# Mutating a minibinder against a bdelloid VCBS repeat-containing protein

The target is a VCBS repeat-containing protein from Bdelloidea, possibly a single domain of it.

Target sequence: MGIFLSYGNGSFALQKTYATGSSPRSIASGDFNNDTILDIVVANSGSDSVSVLFGYSNGSFSNQTTFTTGFESEPYTVAVGHFNKDIFLDIVVVDYGLSNVYVFLGYGNGTFVGESAFTLGFGSSPISLAVADLNNDKQLDFAVVNEGTDNLKILLETC

Starting minibinder: SPPPRFSEEEAERFLEEFVREIREEEGAEIIDARAFQHRNFLILVAIYRDKNGKVKVWIRTLRAQ

Structure prediction before any mutation:
């Protein structure tokens, strides 16, 4: 159910609940279908997936489209960025259950090509992810906080 | 990209208000909450657990005039 709220400064709000997978844990945003409207992605730790909600020009969002992160992956954190060298926005998740980083490479049309998984080592149980260009090569790198091994691991994008 | 229509301070205040309203619902627990700015929109997204233990995603979109 959508509700419009006035804030008295000429702003209006639309608000609504949206369905996702089980045990959503993390939220990120980006333009995944190149319509210049911001989309939302959510990591569903309980259903081993991400949900993508495509934005509309009126500020509402589509019903979810889901993409699997793999059996027993338990994704905890989702981030967005350009992981490979193309112009299309990608989705990156940290999989607590599989102790890996899982990448959905975008086609720019709201769909994604199959995953590339990067292991973090047995028992790492990663819980958090930061994305930045850590070595100034204009490629995004990952910093992962591992609960199970109590460390920070850096994954550098290589050419 | 064009500058956002909401200042960072405004976005933070709207996010805090949004989160507070969700918490005032009895039993609600915030799992994650983010504010995203794009064009003339401020998009507030929260994942929360309601008083019945059901996890929900709530989105509030503010449009600047």
């Amino acid at each position: 159910m959508g509700i419009f709220l006035s804030y008295g400064n000429g702003s209006f709000a639309l608000q609504k609940t949206y369905a996702t997978g089980s045990s959503p844990r993390s939220i990120a945003s980006g333009d995944f279908n190149n319509d210049t409207i911001l989309d939302i992605v959510v990591a569903n730790s309980g259903s081993d997936s991400v949900s993508v909600l495509f934005g509309y020009s009126n500020g509402s969002f589509s019903n979810q489209t889901t993409f699997t992160t793999g059996f027993e992956s338990e994704p905890y954190t989702v981030a967005v960025g350009h992981f490979n060298k193309d112009i299309f926005l990608d989705i990156v998740v940290v999989d607590y259950g599989l102790s890996n980083v899982y990448v959905f490479l975008g086609y720019g049309n709201g769909t994604f090509v199959g995953e590339s998984a990067f292991t973090l080592g047995f028992g790492s149980s990663p819980i958090s992810l930061a994305v930045a260009d850590l070595n100034n090569d204009k490629q995004l790198d990952f910093a992962v906080v591992n609960e199970g091994t109590d460390n920070l691991k850096i994954l550098l994008e290589t050419c | 990209s064009p500058p956002p229509r909401f200042s960072e301070e405004e976005a933070e205040r709207f996010l805090e208000e949004f989160v507070r309203e969700i918490r005032e619902e009895e039993g609600a627990e915030i799992i994650d909450a983010r504010a995203f700015q794009h064009r003339n929109f401020l998009i507030l997204v929260a994942i929360y657990r309601d008083k019945n233990g059901k996890v929900k995603v709530w989105i509030r979109t503010l449009r600047a005039q």

All structures and binding outcomes here are computer predictions, not measurements.

## Candidate 1: I59L/L62F

I59L/L62F made a far poorer predicted binder than the starting design. In the binder's third strand, Ile59 had paired its backbone with target Lys16 and packed against Tyr18 and Phe61, while Leu62 lay against target Tyr7 and Ala13. The mutant could not be placed reliably on the target. Both replacements are hydrophobic, so shape may be the problem, though either could be responsible.

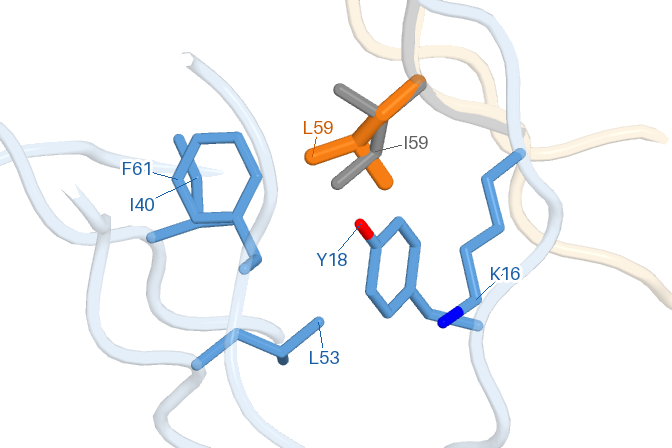
I59L near target Lys16, Tyr18 and Phe61, with the old side chain in gray, the new one in orange and target residues in blue. Each close-up shows one of several predicted models, with close polar atoms joined by dashes; only those that persist from model to model count as bonds in the text.

## Candidate 2: R39G/F41L

With R39G/F41L, predicted binding was stronger. The binder's loop residue Arg39 had hydrogen-bonded to target Thr36, a contact that glycine gave up. In the second strand, Phe41 had packed against target Asn58 and Gly59, whereas leucine only grazed Ser57 and Gly59. Binder Arg63 gained a hydrogen bond to the target's Asn58 backbone. Smaller side chains may have let this edge settle more comfortably. The pair became the running best.

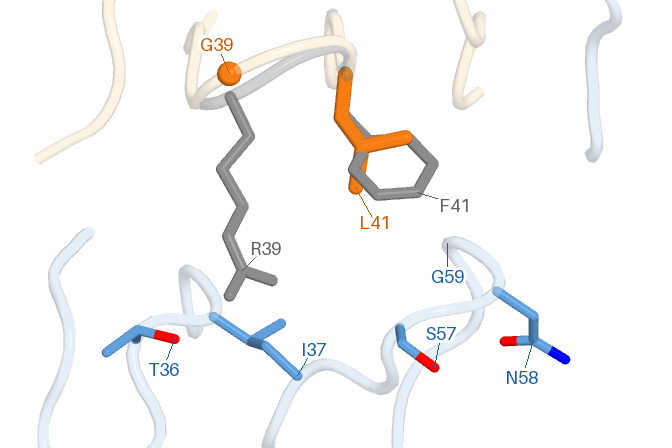
R39G/F41L beside target Thr36, Ser57, Asn58 and Gly59.

## Candidate 3: W58M

The modelled interface improved with W58M, which was carried forward. Trp58, in the binder's third strand, had covered target Gln15, Lys16 and Thr17, and methionine kept Gln15 and Thr17. Binder Arg60 lost its hydrogen bond to target Tyr7, and Arg63 its bond to Asn58. These losses do not explain the gain, but a flexible chain may suit this polar surface better than a bulky ring.

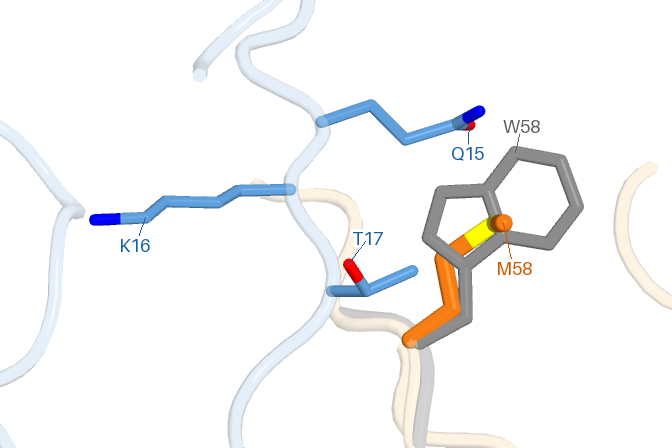
W58M beside target Gln15, Lys16 and Thr17.

## Candidate 4: V19L/E26Y

V19L/E26Y left predicted binding about the same. Both positions lie in the binder's helix, and neither made lasting contact with the target before or after. Binder Arg60 picked up a contact with target Leu5 to no evident benefit, and the running best stood.

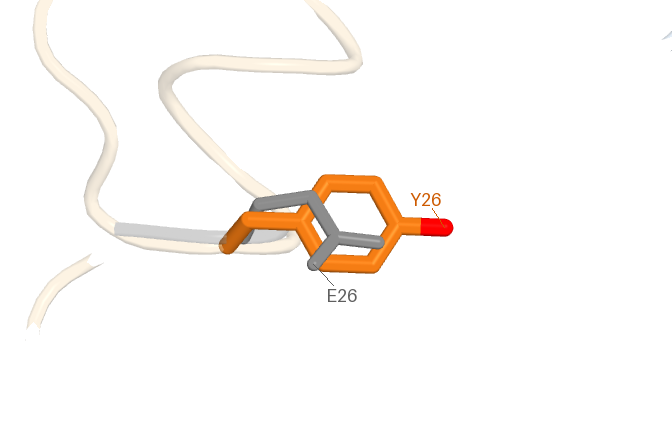
E26Y, with no target residue close enough to be drawn.

## Candidate 5: H38L/I47M/M58Y/R60H

The modelled interface deteriorated sharply with H38L/I47M/M58Y/R60H, leaving no dependable bound arrangement. These mutations touched all three binder strands. His38 had hydrogen-bonded to the target's Thr36 backbone, Ile47 had packed along target Pro24 to Ile27, Met58 had rested on Gln15 and Thr17, and Arg60 had bonded to Gln15. Leucine cannot make a side-chain hydrogen bond and histidine lacks arginine's reach, but the damage cannot be assigned to one mutation.

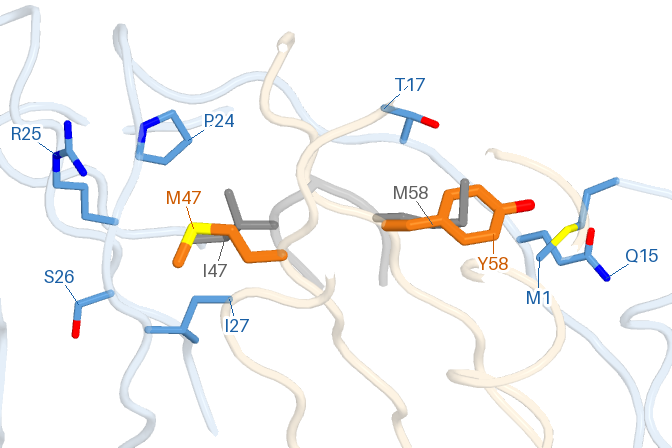
I47M and M58Y with target Gln15, Thr17 and Pro24 to Ile27.

## Candidate 6: F14M/A46P

F14M/A46P was a poorer predicted binder than the running best. Methionine lost the contact that the binder's helical Phe14 had made with target Tyr7. Proline at 46 lost a light touch on target Ile27, and neighbouring binder Val45 came off target Ile40. Proline lacks a backbone NH and often distorts strands, so it may have disturbed the binder's second strand, although it was not tested alone.

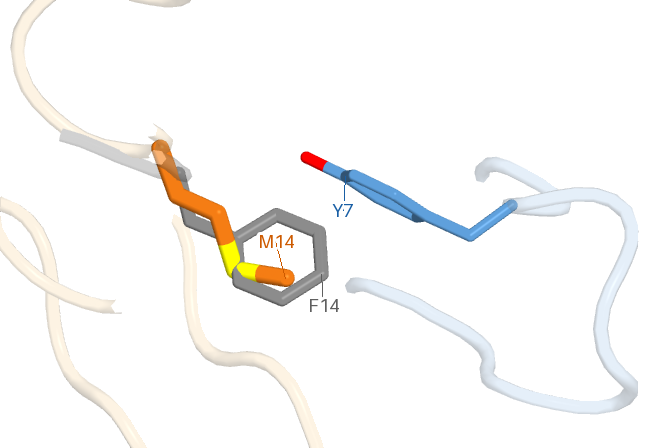
F14M beside target Tyr7.

## Candidate 7: M58W/I59E

Predicted binding was much weaker with M58W/I59E, and no convincing complex emerged. Tryptophan at binder position 58 had allowed a bound structure in earlier designs, which points suspicion at I59E. Binder Ile59 had nestled against target Tyr18 and Phe61, and burying a negative charge among those aromatic rings would probably be costly.

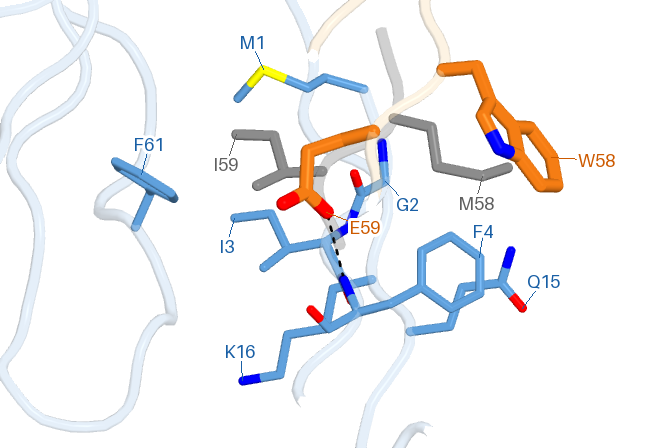
M58W/I59E with target Phe4, Gln15, Lys16 and Phe61.

## Candidate 8: F18V/V57Y/I59V/R60A

F18V/V57Y/I59V/R60A also gave a far poorer predicted binder, with no trustworthy position on the target. The binder's helical Phe18 had only brushed target Gln15, but the other mutations fell in the closely engaged third strand. Tyrosine may have crowded Val57's site against target Thr20 and Pro24, valine may have underfilled Ile59's site, and alanine could not keep Arg60's hydrogen bond to target Gln15. Their separate costs are unknown.

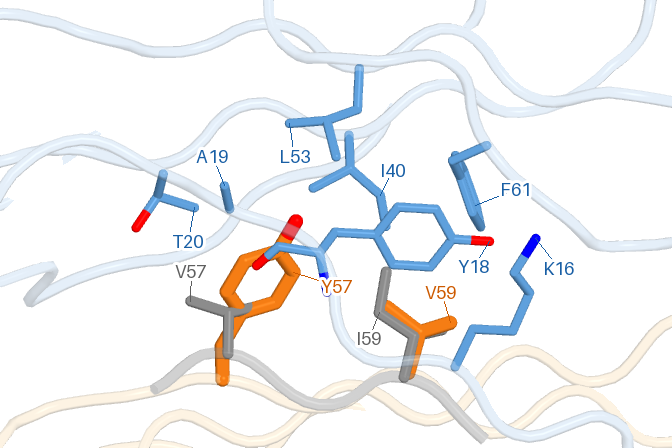
V57Y and I59V near target Lys16, Tyr18, Thr20 and Phe61.

## Candidate 9: F14H/Q37T/H38N/D50L

F14H/Q37T/H38N/D50L produced a better predicted binder and became the running best. In the binder's first strand, Asn38 kept histidine's hydrogen bond to the target's Thr36 backbone, added one to the Leu38 backbone and packed against Ile37. An amide can both donate and accept hydrogen bonds, which suits an exposed loop backbone.

Binder His14 only skimmed target Tyr7, but Arg60 regained its bond to that tyrosine. Binder Thr37 brushed target Leu38 as glutamine had, and position 50 stayed out of contact. Asn38 is a plausible contributor, but the gain belongs to the set.

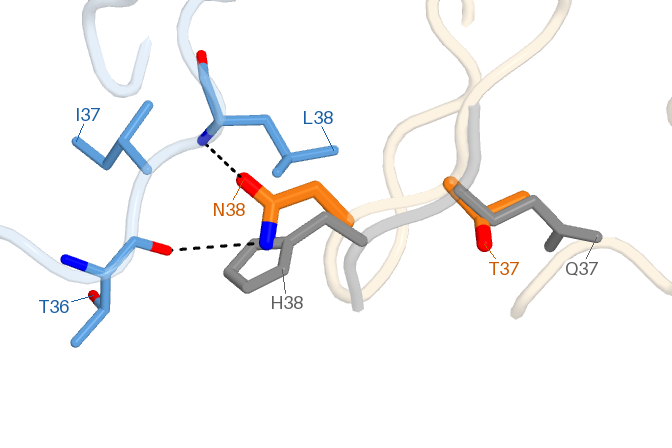
Q37T and H38N beside target Thr36, Ile37 and Leu38.

## Candidate 10: F18R/T61R

F18R/T61R weakened predicted binding. Binder position 18 still only grazed target Gln15. In the third strand, Arg61 kept the backbone pairing with target Leu14 but traded threonine's hydrogen bond to the Gly59 backbone for one to Asn58. Binder Phe36 shifted off target Ile27 and Ala28, and Asn38 lost its bond to Thr36. The long arginine may have nudged the binder out of its seat.

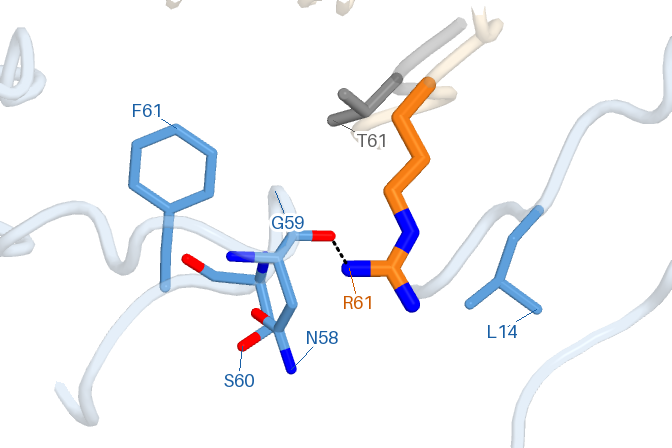
T61R with target Leu14, Asn58, Gly59 and Phe61.

## Candidate 11: F36Y/L62I

Predicted binding barely moved with F36Y/L62I, and neither was kept. In the binder's first strand, Tyr36 covered the same target residues as phenylalanine (Ile27, Ala28, Ser29 and Ile40), suggesting that the ring does the work and the hydroxyl adds little. Binder Ile62 held on to target Tyr7 but let go of Ala13.

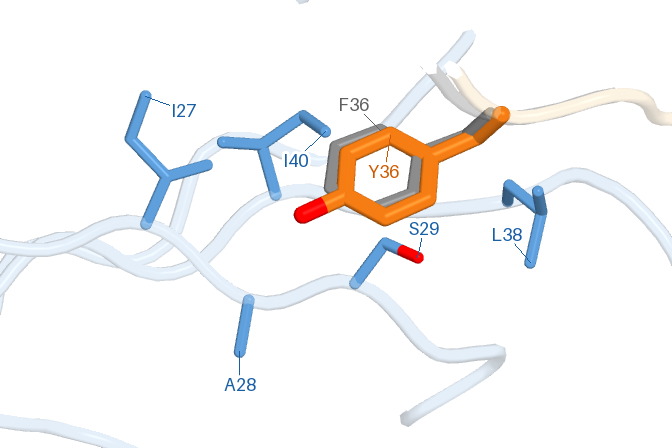
F36Y against target Ile27, Ala28, Ser29 and Ile40.

## Candidate 12: Y48I

The modelled interface deteriorated with Y48I. Tyr48, in the binder's second strand, had lightly touched target Thr17. Isoleucine did not, and binder Lys56 packed there instead. So small a change hardly explains the result; the ring may also help support the binder's own fold.

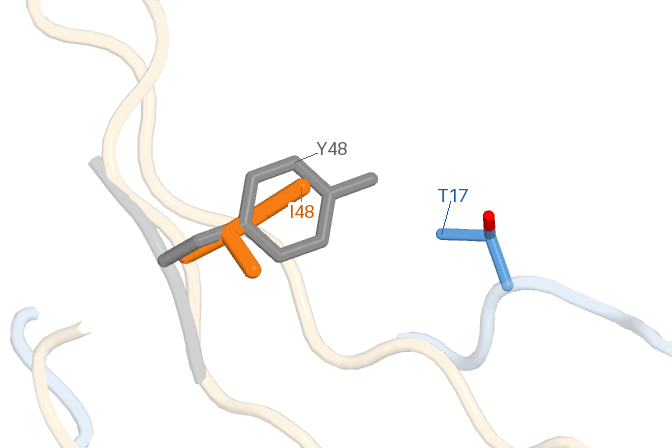
Y48I near target Thr17.

## Candidate 13: R60W/R63Q

R60W/R63Q was a poorer predicted binder. Binder Trp60 still lay against target Ala13 and Gln15, but lost arginine's hydrogen bonds to Tyr7 and Gln15. Binder Gln63 exchanged a bond to the target's Ser57 backbone for bonds to Ser11 and Phe12. Those new links apparently did not make up for losing the arginines.

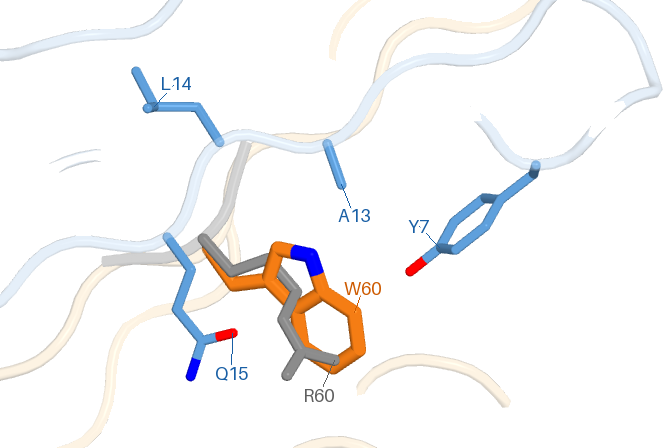
R60W with target Tyr7, Ala13 and Gln15.

## Candidate 14: L41H/T61L

With L41H/T61L, predicted binding was much weaker. Binder His41 lost leucine's light contact with target Ser57 and Gly59. Binder Leu61 still paired with target Leu14 and packed on Gly59, but had no hydroxyl to bond to the Gly59 backbone. Binder Asn38 also lost its hydrogen bonds to the target's Thr36 and Leu38, hinting at a wider disturbance.

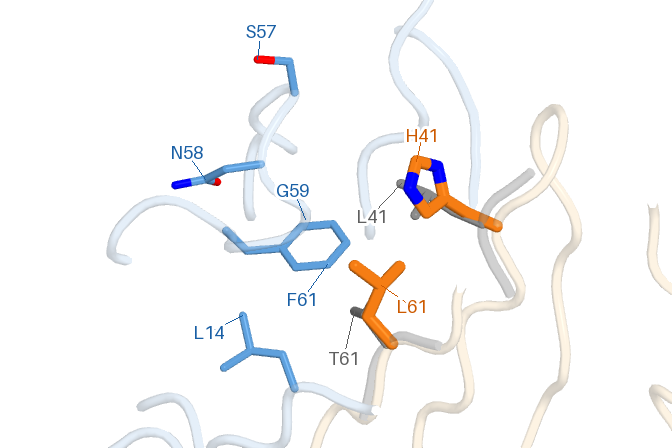
L41H/T61L near target Leu14, Ser57, Asn58 and Gly59.

## Candidate 15: T61M

T61M on its own made the modelled interface deteriorate markedly. Binder Met61 kept the pairing with target Leu14 and the packing on Gly59, yet lost the hydrogen bond to the Gly59 backbone. Binder Ile43 also left target Leu38, which Phe36 now touched. Together with the arginine and leucine variants, this suggests that the site needs threonine's small size, its hydroxyl, or both.

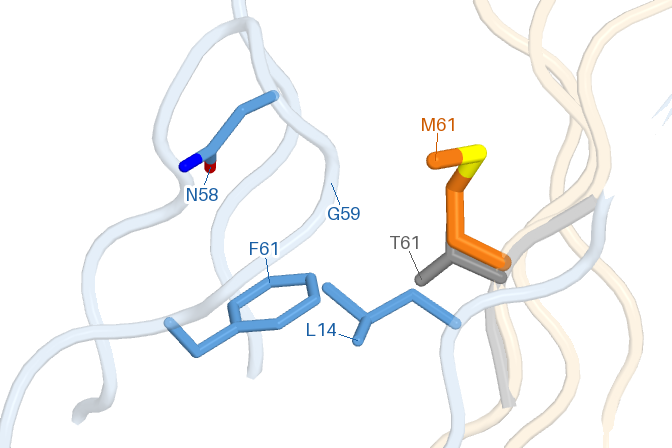
T61M with target Leu14, Asn58, Gly59 and Phe61.

## Candidate 16: V57I/R60Y

V57I/R60Y was a far poorer predicted binder. Binder Ile57 kept valine's contacts with target Tyr18, Thr20 and Pro24 and also reached Val42. Binder Tyr60 hydrogen-bonded to target Tyr7 but no longer to Gln15. Crowding at 57 or the loss of arginine's flexible reach could be involved, though these modest contact changes do not account for so large a drop.

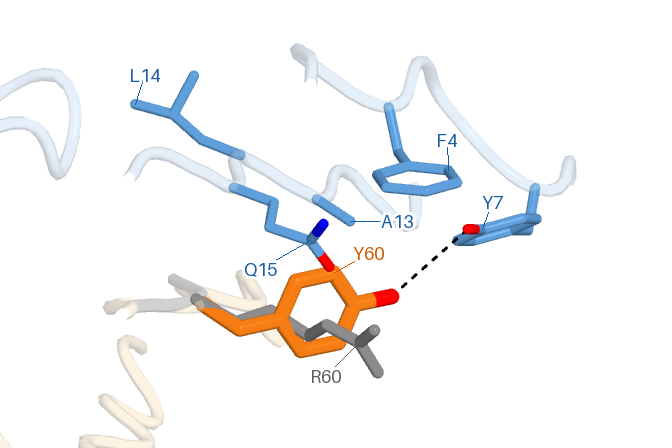
R60Y beside target Tyr7, Ala13 and Gln15.

## Candidate 17: M58R

M58R left the modelled interface essentially as good as before and was not adopted. Binder Arg58 packed on target Gln15, while binder Lys56 took over the contact with Thr17. Arginine, like methionine, is long and flexible, which fits the idea that this position prefers a pliable chain to tryptophan.

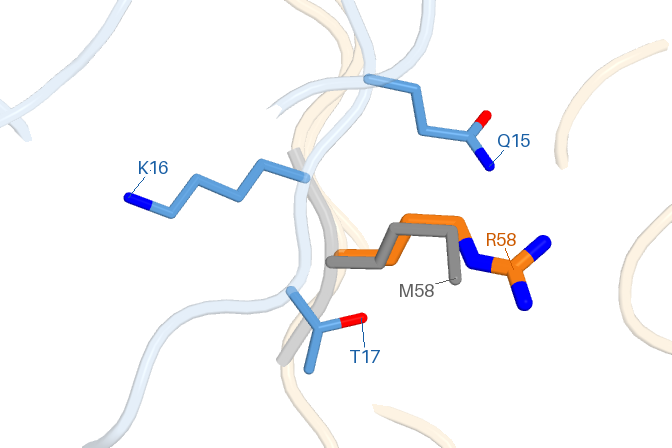
M58R beside target Gln15, Lys16 and Thr17.

## Candidate 18: V57T

Predicted binding held steady with V57T, so the running best remained. Binder Thr57 preserved the backbone pairing with target Tyr18 and the packing on Thr20, losing only Pro24. Threonine is nearly the same shape as valine, so a compact, branched side chain may matter more here than a purely hydrophobic one.

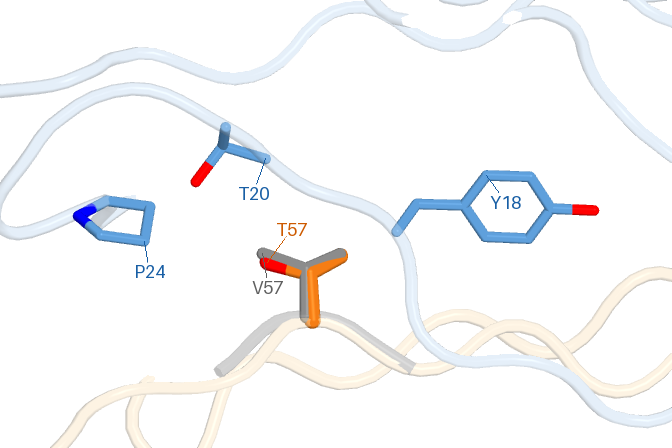
V57T with target Tyr18, Thr20 and Pro24.

## The best design

Candidate 9 was the best overall, carrying F14H/Q37T/H38N/R39G/F41L/D50L/W58M. It was a far better predicted binder than the starting design, and its interface was modelled with confidence.

Final sequence: SPPPRFSEEEAERHLEEFVREIREEEGAEIIDARAFTNGNLLILVAIYRLKNGKVKVMIRTLRAQ

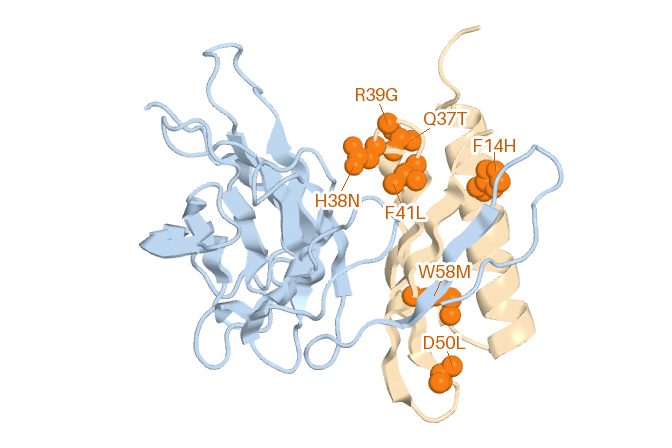
The final complex, with the target in pale blue, the binder in pale orange and side chains that differ from the start as orange spheres.

## What this target wants from a binder

The predictions favor a binder strand that pairs with the target's, joining the backbones of binder positions 57, 59 and 61 to target Tyr18, Lys16 and Leu14. Position 57 suits compact valine or threonine. Position 59 appears to want isoleucine against target Tyr18 and Phe61, and 61 wants threonine, bonded to the target's Gly59 backbone. Between them, the models favor a flexible methionine or arginine at 58, and arginine at 60 to reach target Tyr7 and Gln15. The evidence for 59 and 60 comes only from combined mutations.

Alongside that strand, binder Phe36, Ile43, Val45 and Ile47 cover a largely hydrophobic patch that includes target Pro24, Ile27, Leu38 and Ile40. Tyrosine appears acceptable at 36, and leucine or isoleucine at 62 can rest on target Tyr7. At the edge, the best model has Asn38 bonding to the target's loop backbone, with smaller residues than the original ones at 39 and 41.

The predictions argue against longer side chains at 61 and against swapping Tyr48 for isoleucine. Less directly, they discourage a charge at 59, aromatic rings at 60 and proline in the second strand. Extra contacts alone were no guarantee of stronger predicted binding.